The target was the phage XkdN-like protein from Acinetobacter.

Target sequence: MSLINKFLEITEKPRFEVVEVEKLGKIGLRLLTIETRDEWLEAQKNDPKTAFPILMKNTVCDPDSGELVLQELETEQLRKLPAMVEKDLFSKICKANGIKTQVEAKQEEELKNSEAGQN

Starting minibinder sequence: SELEELAAQYLYVFLFRYFKPGDEESIKLAEKFLKQGSEYANLSEEELVEKFEEAREEFKKAKTDEEEYKTLLKLARTAYYLQKKIKERKAQ

The two are predicted to dock like this:
Amino acid sequence: MSLINKFLEITEKPRFEVVEVEKLGKIGLRLLTIETRDEWLEAQKNDPKTAFPILMKNTVCDPDSGELVLQELETEQLRKLPAMVEKDLFSKICKANGIKTQVEAKQEEELKNSEAGQN
Amino acid sequence: SELEELAAQYLYVFLFRYFKPGDEESIKLAEKFLKQGSEYANLSEEELVEKFEEAREEFKKAKTDEEEYKTLLKLARTAYYLQKKIKERKAQ
Repeated sequence: MSLINKFLEITEKPRFEVVEVEKLGKIGLRLLTIETRDEWLEAQKNDPKTAFPILMKNTVCDPDSGELVLQELETEQLRKLPAMVEKDLFSKICKANGIKTQVEAKQEEELKNSEAGQN
Repeated sequence: SELEELAAQYLYVFLFRYFKPGDEESIKLAEKFLKQGSEYANLSEEELVEKFEEAREEFKKAKTDEEEYKTLLKLARTAYYLQKKIKERKAQ
């Protein structure tokens, strides 16, 4: 099997995880692709109120089929989601996609610079 | 209030990228990072708006992970102090 065919195989099948989200129950969370991750990051820069709705539309799916289920909803409708549900869903989307902060080393460096020679 | 909401949105973006938004300990740590922007603490609301908008444009133009981190941190710090200043004004 050629490398090109391996590449195409990975891009053709939606990958998703099944999670339990407070008040929503069992849902699927599709893994972001380069394209959908870039769409989400661009929204964060230019129109941050749309960032979470875009993320939801591109990740929340049927837990059995993996089909996206929020595509037809407007940003305004999705923004009415209760804040506690938003936090739980967001955390689980991040976990499913391996979105971690590279902050630990940067946090230590920032703290060293600001504390300047205690002692 | 539109500016206040925008500031809150960019604070959320900062938390989302570099911290764990659902974790109380992580949020407390993020707040410590925000408070380290002490150069913004004594600015007027008008000066903070200017700094916030500058940081926003820098973030929009950032191309590398390091540039995005540095500009978003600046943006989040200005947003943090801008929100405080607006809330102080409204409380009067």

Every structure and binding outcome here was computed, not measured.

## Position 13

Versus the running best, at this point the starting design, a binder with isoleucine in place of Val13 was predicted to bind worse. Valine, on the binder's first helix, had rested against the target's Gln44. Isoleucine adds just one carbon, yet the variant could not be placed reliably on the target. Perhaps space was tight there. Valine stayed.

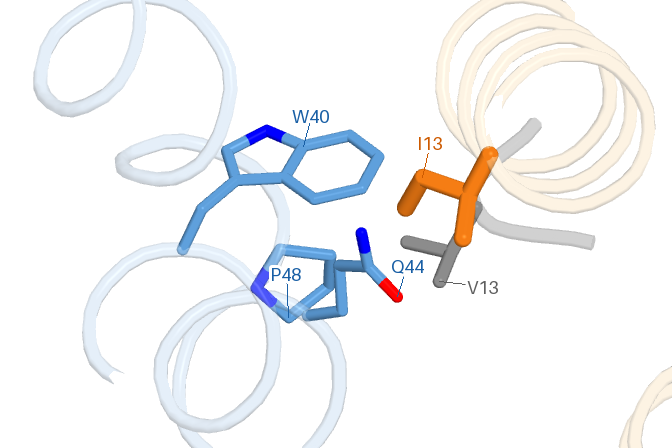
Isoleucine (orange) in place of the binder's Val13 (gray), with target residues Trp40, Gln44 and Pro48 in blue. Here and below, any dashes link polar atoms that lie close in one sampled model; the description keeps to bonds found in a majority of the models.

## Positions 33 and 87

This variant combined tyrosine in place of Phe33 with glutamate in place of the binder's Lys87; in the prediction, it underperformed the running best. Phe33, on the second helix, had lain against the target's Gln107, Glu110 and Leu111, while the lysine, on the fourth, had no consistent partner. No dependable complex emerged to tell us which mutation mattered, and both were dropped.

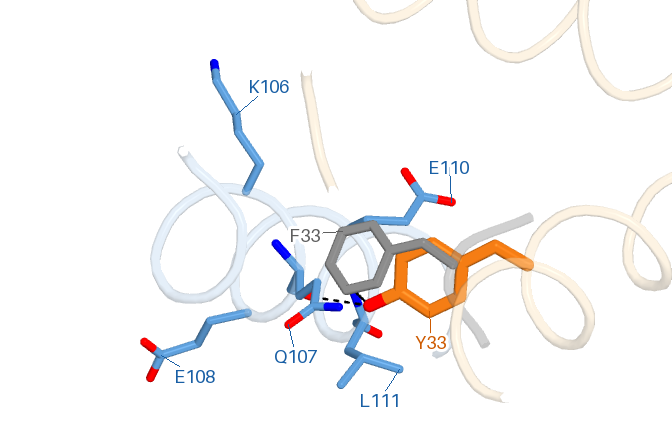
Tyrosine in place of the binder's Phe33, with target residues Gln107, Glu110 and Leu111.

## Position 17

As a result of glutamate in place of Arg17, predicted affinity decreased. Arginine had reached from the first helix to hydrogen-bond with the target's Gln44. Glutamate is shorter, oppositely charged and unable to donate that bond, which may be why the binder's placement became uncertain. Arginine was kept.

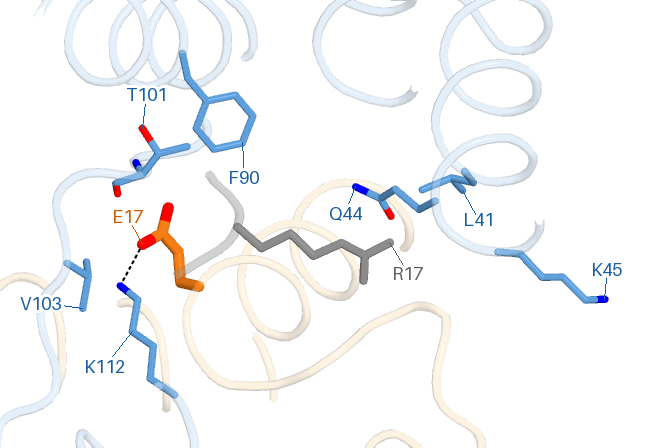
Glutamate in place of the binder's Arg17, with target residues Leu41, Gln44 and Lys45.

## Position 59

Versus the running best, the variant with glutamate in place of Phe59 was expected to bind worse. This third-helix ring had leaned on the target's Lys45. You might think an acid would suit a lysine, but no convincing complex formed. Lysine also has a long hydrocarbon stem, which the ring probably covered better. Phenylalanine remained.

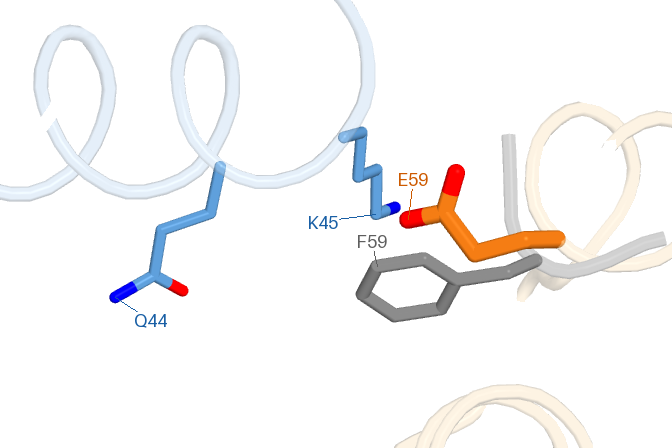
Glutamate in place of the binder's Phe59, overlaid on the earlier pose, with target residues Gln44 and Lys45.

## Position 12

Here the mutation was lysine in place of Tyr12; as modelled, it outperformed the running best. Tyrosine, on the first helix, had only grazed the target's Glu86, whereas lysine formed a salt bridge with it. That charge pairing apparently outweighed two losses: the hydrogen bond from binder Gln36 to target Ser114, and the salt bridge from binder Glu66 to target Lys106. Lys12 was carried forward.

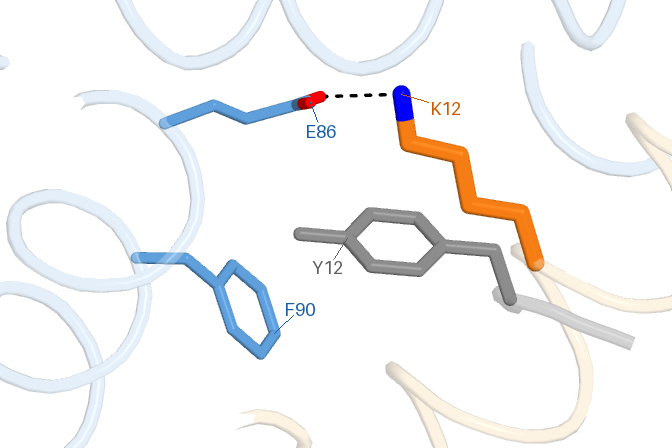
Lysine in place of the binder's Tyr12, with target residues Glu86 and Phe90.

## Positions 10 and 17

With arginine in place of Tyr10 and lysine in place of Arg17, predicted affinity fell sharply. On the first helix, Tyr10 had hydrogen-bonded to the backbone of the target's Lys45 and touched its Pro48, while Arg17 had bonded to the target's Gln44. The variant had no trustworthy binding position. A new positive charge near the target's lysine, or a shorter reach at position 17, could have been responsible. Neither mutation was kept.

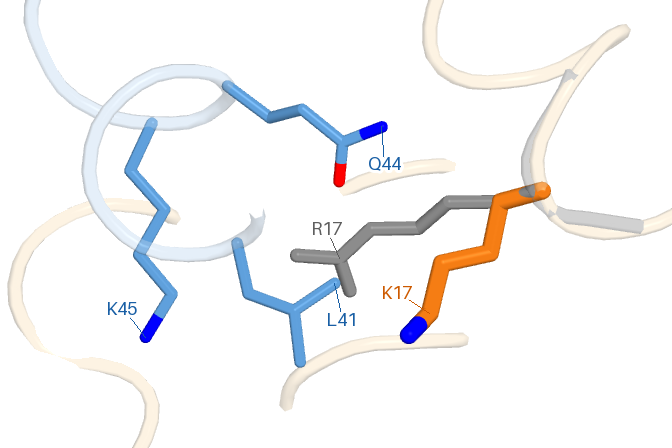
Lysine in place of the binder's Arg17, overlaid on the earlier pose, with target residues Leu41, Gln44 and Lys45.

## Positions 9 and 16

Versus the running best, a variant with alanine in place of Gln9 and glutamine in place of Phe16 was predicted to bind better. Both sat on the first helix. Alanine preserved the contacts with the target's Pro48 and Lys49, so a methyl group seemed sufficient. Gln16 still met the target's Phe90 but gave up the ring's contact with Glu86, and binder Glu5 lost a salt bridge to target Arg79. These contacts did not explain the gain. The pair joined the running best together.

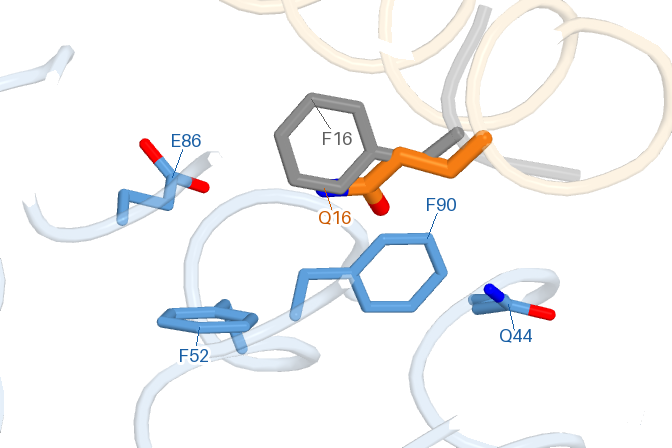
Glutamine in place of the binder's Phe16, with target residues Gln44, Phe52, Glu86 and Phe90.

## Positions 68 and 69

The next set was isoleucine in place of Glu68 and leucine in place of Tyr69; its computed standing was far below the running best. From the fourth helix, Glu68 had made a salt bridge with the target's Lys45, and Tyr69 a hydrogen bond with the target's Glu110. Hydrocarbon side chains can make neither, a plausible reason why no reliable complex appeared. Both mutations were set aside.

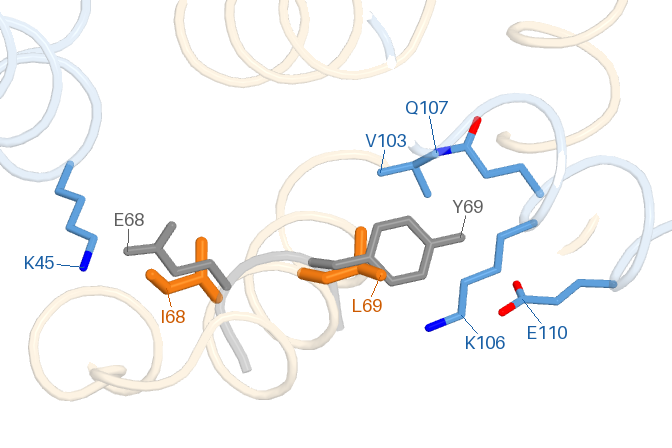
Isoleucine and leucine in place of the binder's Glu68 and Tyr69, overlaid on the earlier pose, with target residues Lys45, Lys106 and Glu110.

## Position 19

As a result of arginine in place of Phe19, modelled affinity decreased. In the loop after the first helix, phenylalanine had rested on the target's Gln107. Arginine instead bonded through its backbone to the target's Thr101. Elsewhere, hydrogen bonds disappeared between binder Arg56 and the backbone of target Asn46, and between binder Tyr69 and target Glu110. The new bond seemingly did not cover those costs, and Phe19 stayed.

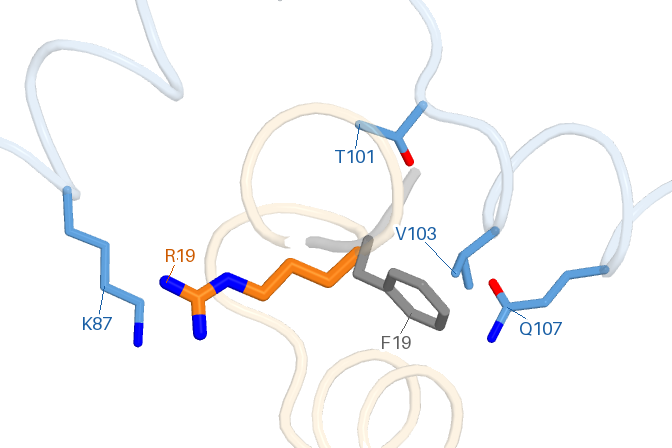
Arginine in place of the binder's Phe19, with target residues Thr101, Val103 and Gln107.

## Position 16

Versus the running best, serine in place of Gln16 gave weaker predicted binding. Serine still touched the target's Phe90, and added a hydrogen bond to target Gln44 and another, from its backbone, to target Lys100. Binder Arg56, however, lost its bond to target Asn46. Notice that new hydrogen bonds were no guarantee of improvement; the contacts left the cause unclear. Glutamine was retained.

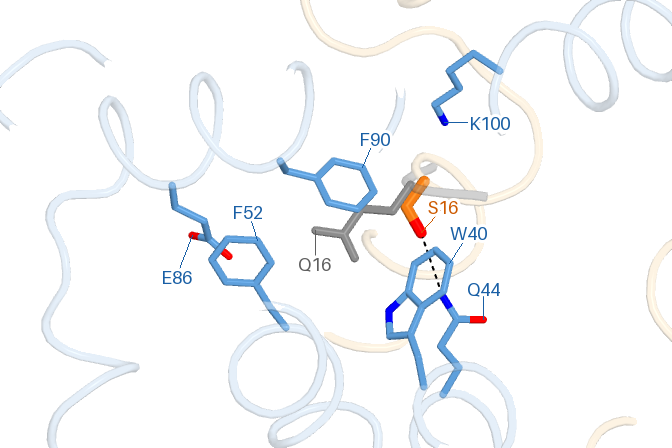
Serine in place of the binder's Gln16, with target residues Gln44, Phe90 and Lys100.

## Position 33

The mutation here was histidine in place of Phe33; in the prediction, it roughly matched the running best. Phenylalanine had touched the target's Gln107 and Leu111, while histidine found no lasting partner. Binder Lys12 gained packing against target Glu86, and binder Tyr69 lost its bond to target Glu110. The ring's contacts therefore looked dispensable, although histidine was not adopted.

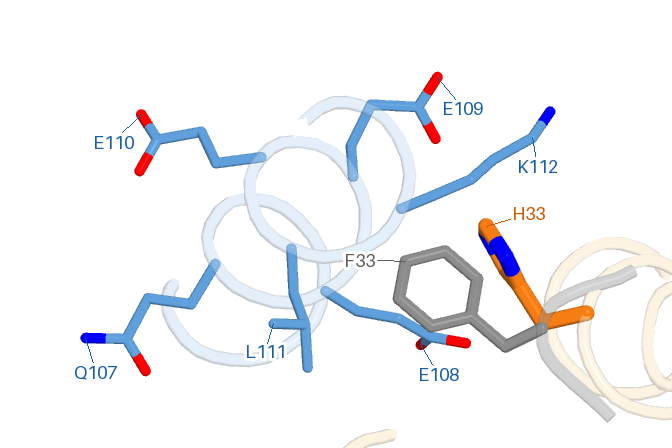
Histidine in place of the binder's Phe33, with target residues Gln107 and Leu111.

## Position 12 again

With arginine in place of Lys12, expected affinity held about level. Arginine maintained the salt bridge to the target's Glu86, suggesting that charge mattered more than shape. Binder Gln16 gained a hydrogen bond to the same glutamate, while binder Tyr10 and Lys60 stopped packing against target Lys45, and binder Arg56 let go of target Asn46. The running best kept its lysine.

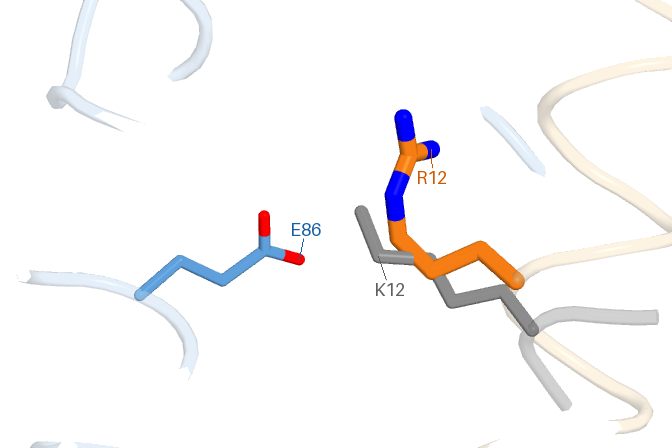
Arginine in place of the binder's Lys12, with target residue Glu86.

## Positions 22 and 33

Versus the running best, a variant with glutamine in place of Gly22 and isoleucine in place of Phe33 was predicted to bind better. Glycine, in the loop, had merely brushed the target's Lys87. Glutamine, with its longer reach and polar amide, lay against the target's Ser91 and hydrogen-bonded to it. Ile33 gave up the ring's contacts and made no stable new ones.

Binder Tyr18 also gained a backbone-to-backbone hydrogen bond with target Val103, binder Phe19 settled against that valine, and binder Lys12 added packing against target Glu86. Binder Lys60 and Tyr69 lost their contacts with target Lys45 and Glu110, respectively. A better-seated loop was a plausible explanation, though neither mutation was tested alone. Both were carried forward.

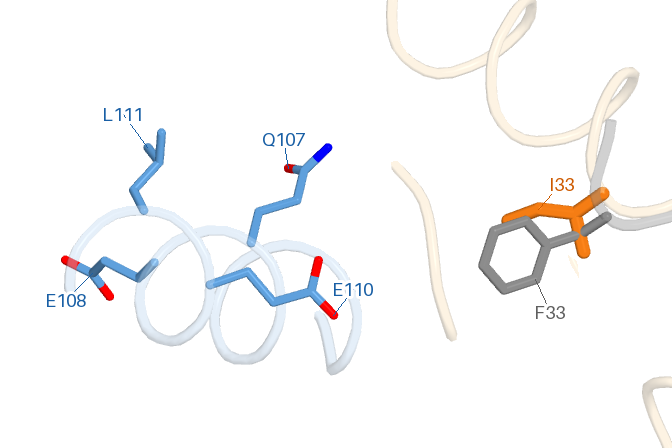
Isoleucine in place of the binder's Phe33, with target residues Gln107, Glu110 and Leu111.

## Positions 16 and 22

This set comprised phenylalanine in place of Gln16 and isoleucine in place of Gln22; as computed, it greatly underperformed the running best. The ring still met the target's Phe90, but isoleucine, lacking an amide, lost the bond to target Ser91 and only skimmed target Lys87. The binder shifted: its Tyr18 lost contacts with target Gln102 and Val103, and its Lys12 lost packing against target Glu86. Either mutation could have driven that movement, and neither was kept.

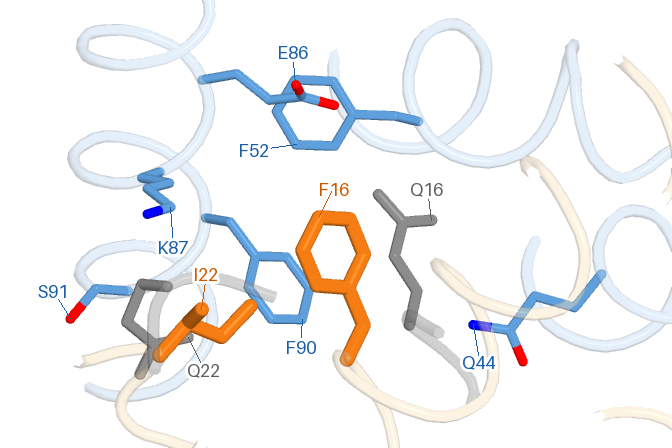
Phenylalanine and isoleucine in place of the binder's Gln16 and Gln22, with target residues Lys87, Phe90 and Ser91.

## Position 18

As a result of phenylalanine in place of Tyr18, predicted affinity decreased. Only a hydroxyl was removed, at the end of the first helix, yet the residue traded the target's Gln102 and Val103 for Gln107. Binder Pro21 left target Phe90, and binder Gln22 moved from target Ser91 to Lys87. Since the lost bond to Val103 had run between backbones, the hydroxyl probably acted indirectly, by helping to position the loop. Tyrosine stayed.

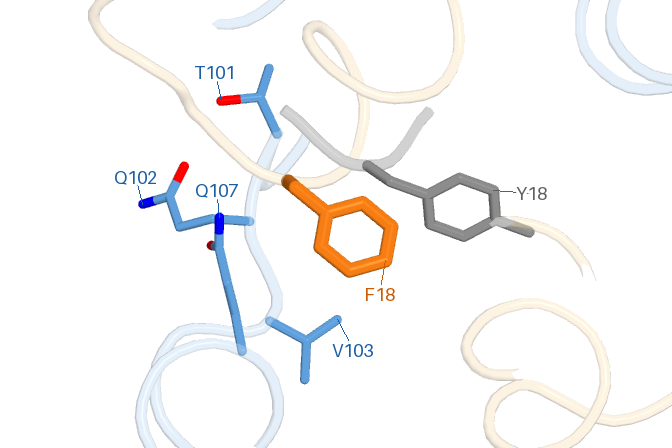
Phenylalanine in place of the binder's Tyr18, with target residues Gln102, Val103 and Gln107.

## Positions 9 and 20

Versus the running best, a variant with glycine in place of Ala9 and serine in place of Lys20 was expected to bind worse. Alanine had covered the target's Pro48 and Lys49; glycine, which also tends to loosen helices, scarcely reached the proline. In the loop, serine exchanged lysine's salt bridge to target Glu104 for glancing contacts. The hydrogen bonds to target Val103 and Ser91 also vanished, and new packing against target Asp88 and Lys45 apparently did not compensate. The pair was discarded.

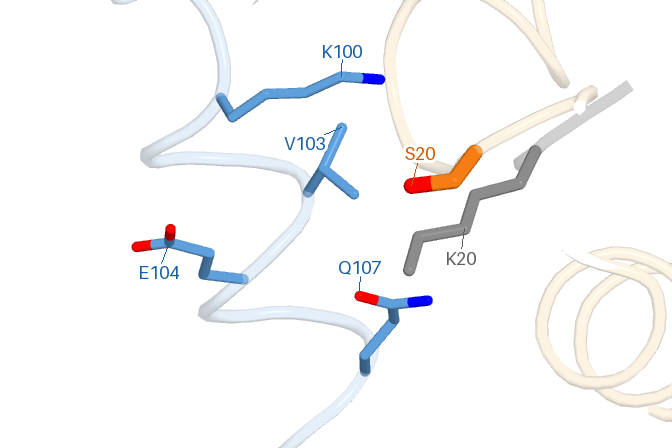
Serine in place of the binder's Lys20, with target residues Lys100, Val103, Glu104 and Gln107.

## Positions 17 and 59

The mutations were phenylalanine in place of Arg17 and leucine in place of Phe59; in the prediction, they fell far short of the running best. Phenylalanine could not supply arginine's hydrogen bond to the target's Gln44, and leucine offered no flat ring to the target's Lys45. Either loss might have mattered, but the complex was too uncertain to say. The running best was unchanged.

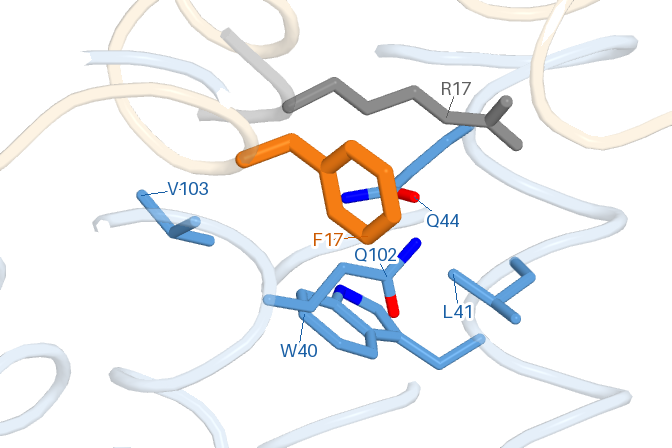
Phenylalanine in place of the binder's Arg17, with target residues Trp40, Leu41 and Gln44.

## What this target wants

The best design overall carried lysine in place of Tyr12, alanine in place of Gln9, glutamine in place of Phe16, glutamine in place of Gly22 and isoleucine in place of Phe33. It was predicted to bind far better than the start, with a confidently modelled interface.

Final sequence: SELEELAAAYLKVFLQRYFKPQDEESIKLAEKILKQGSEYANLSEEELVEKFEEAREEFKKAKTDEEEYKTLLKLARTAYYLQKKIKERKAQ

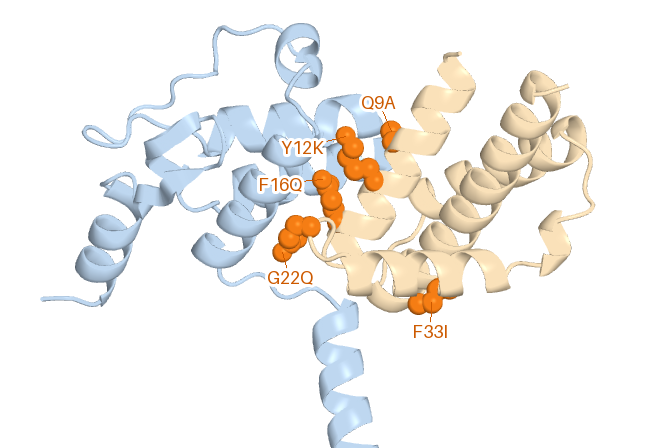
The whole final complex, with the target in pale blue, the binder in pale orange and side chains that differ from the start as orange spheres.

Along the binder's first helix, the predictions favored Leu6, Ala9 and Tyr10 around the target's Pro48, with a compact Val13 and a hydrogen-bonding Arg17 at the target's Gln44. They favored a positive charge at position 12, lysine or arginine, for target Glu86, and glutamine at 16 beside target Phe90.

Further along the binder, the favored design set Tyr18 and Phe19 against target Val103, Lys20 against target Glu104, Pro21 against target Phe90 and Gln22 against target Ser91. From the later helices, an aromatic Phe59 and an acidic Glu68 held the target's Lys45. Binder position 33 needed no steady contact.

The predictions argued against acids at binder positions 17 and 59, isoleucine at 13, serine at 16, arginine at 19 and removing the hydroxyl at 18. The largest predicted losses all came from paired mutations that replaced at least one residue making a hydrogen bond or salt bridge, so the predictions favored keeping those polar partners in place.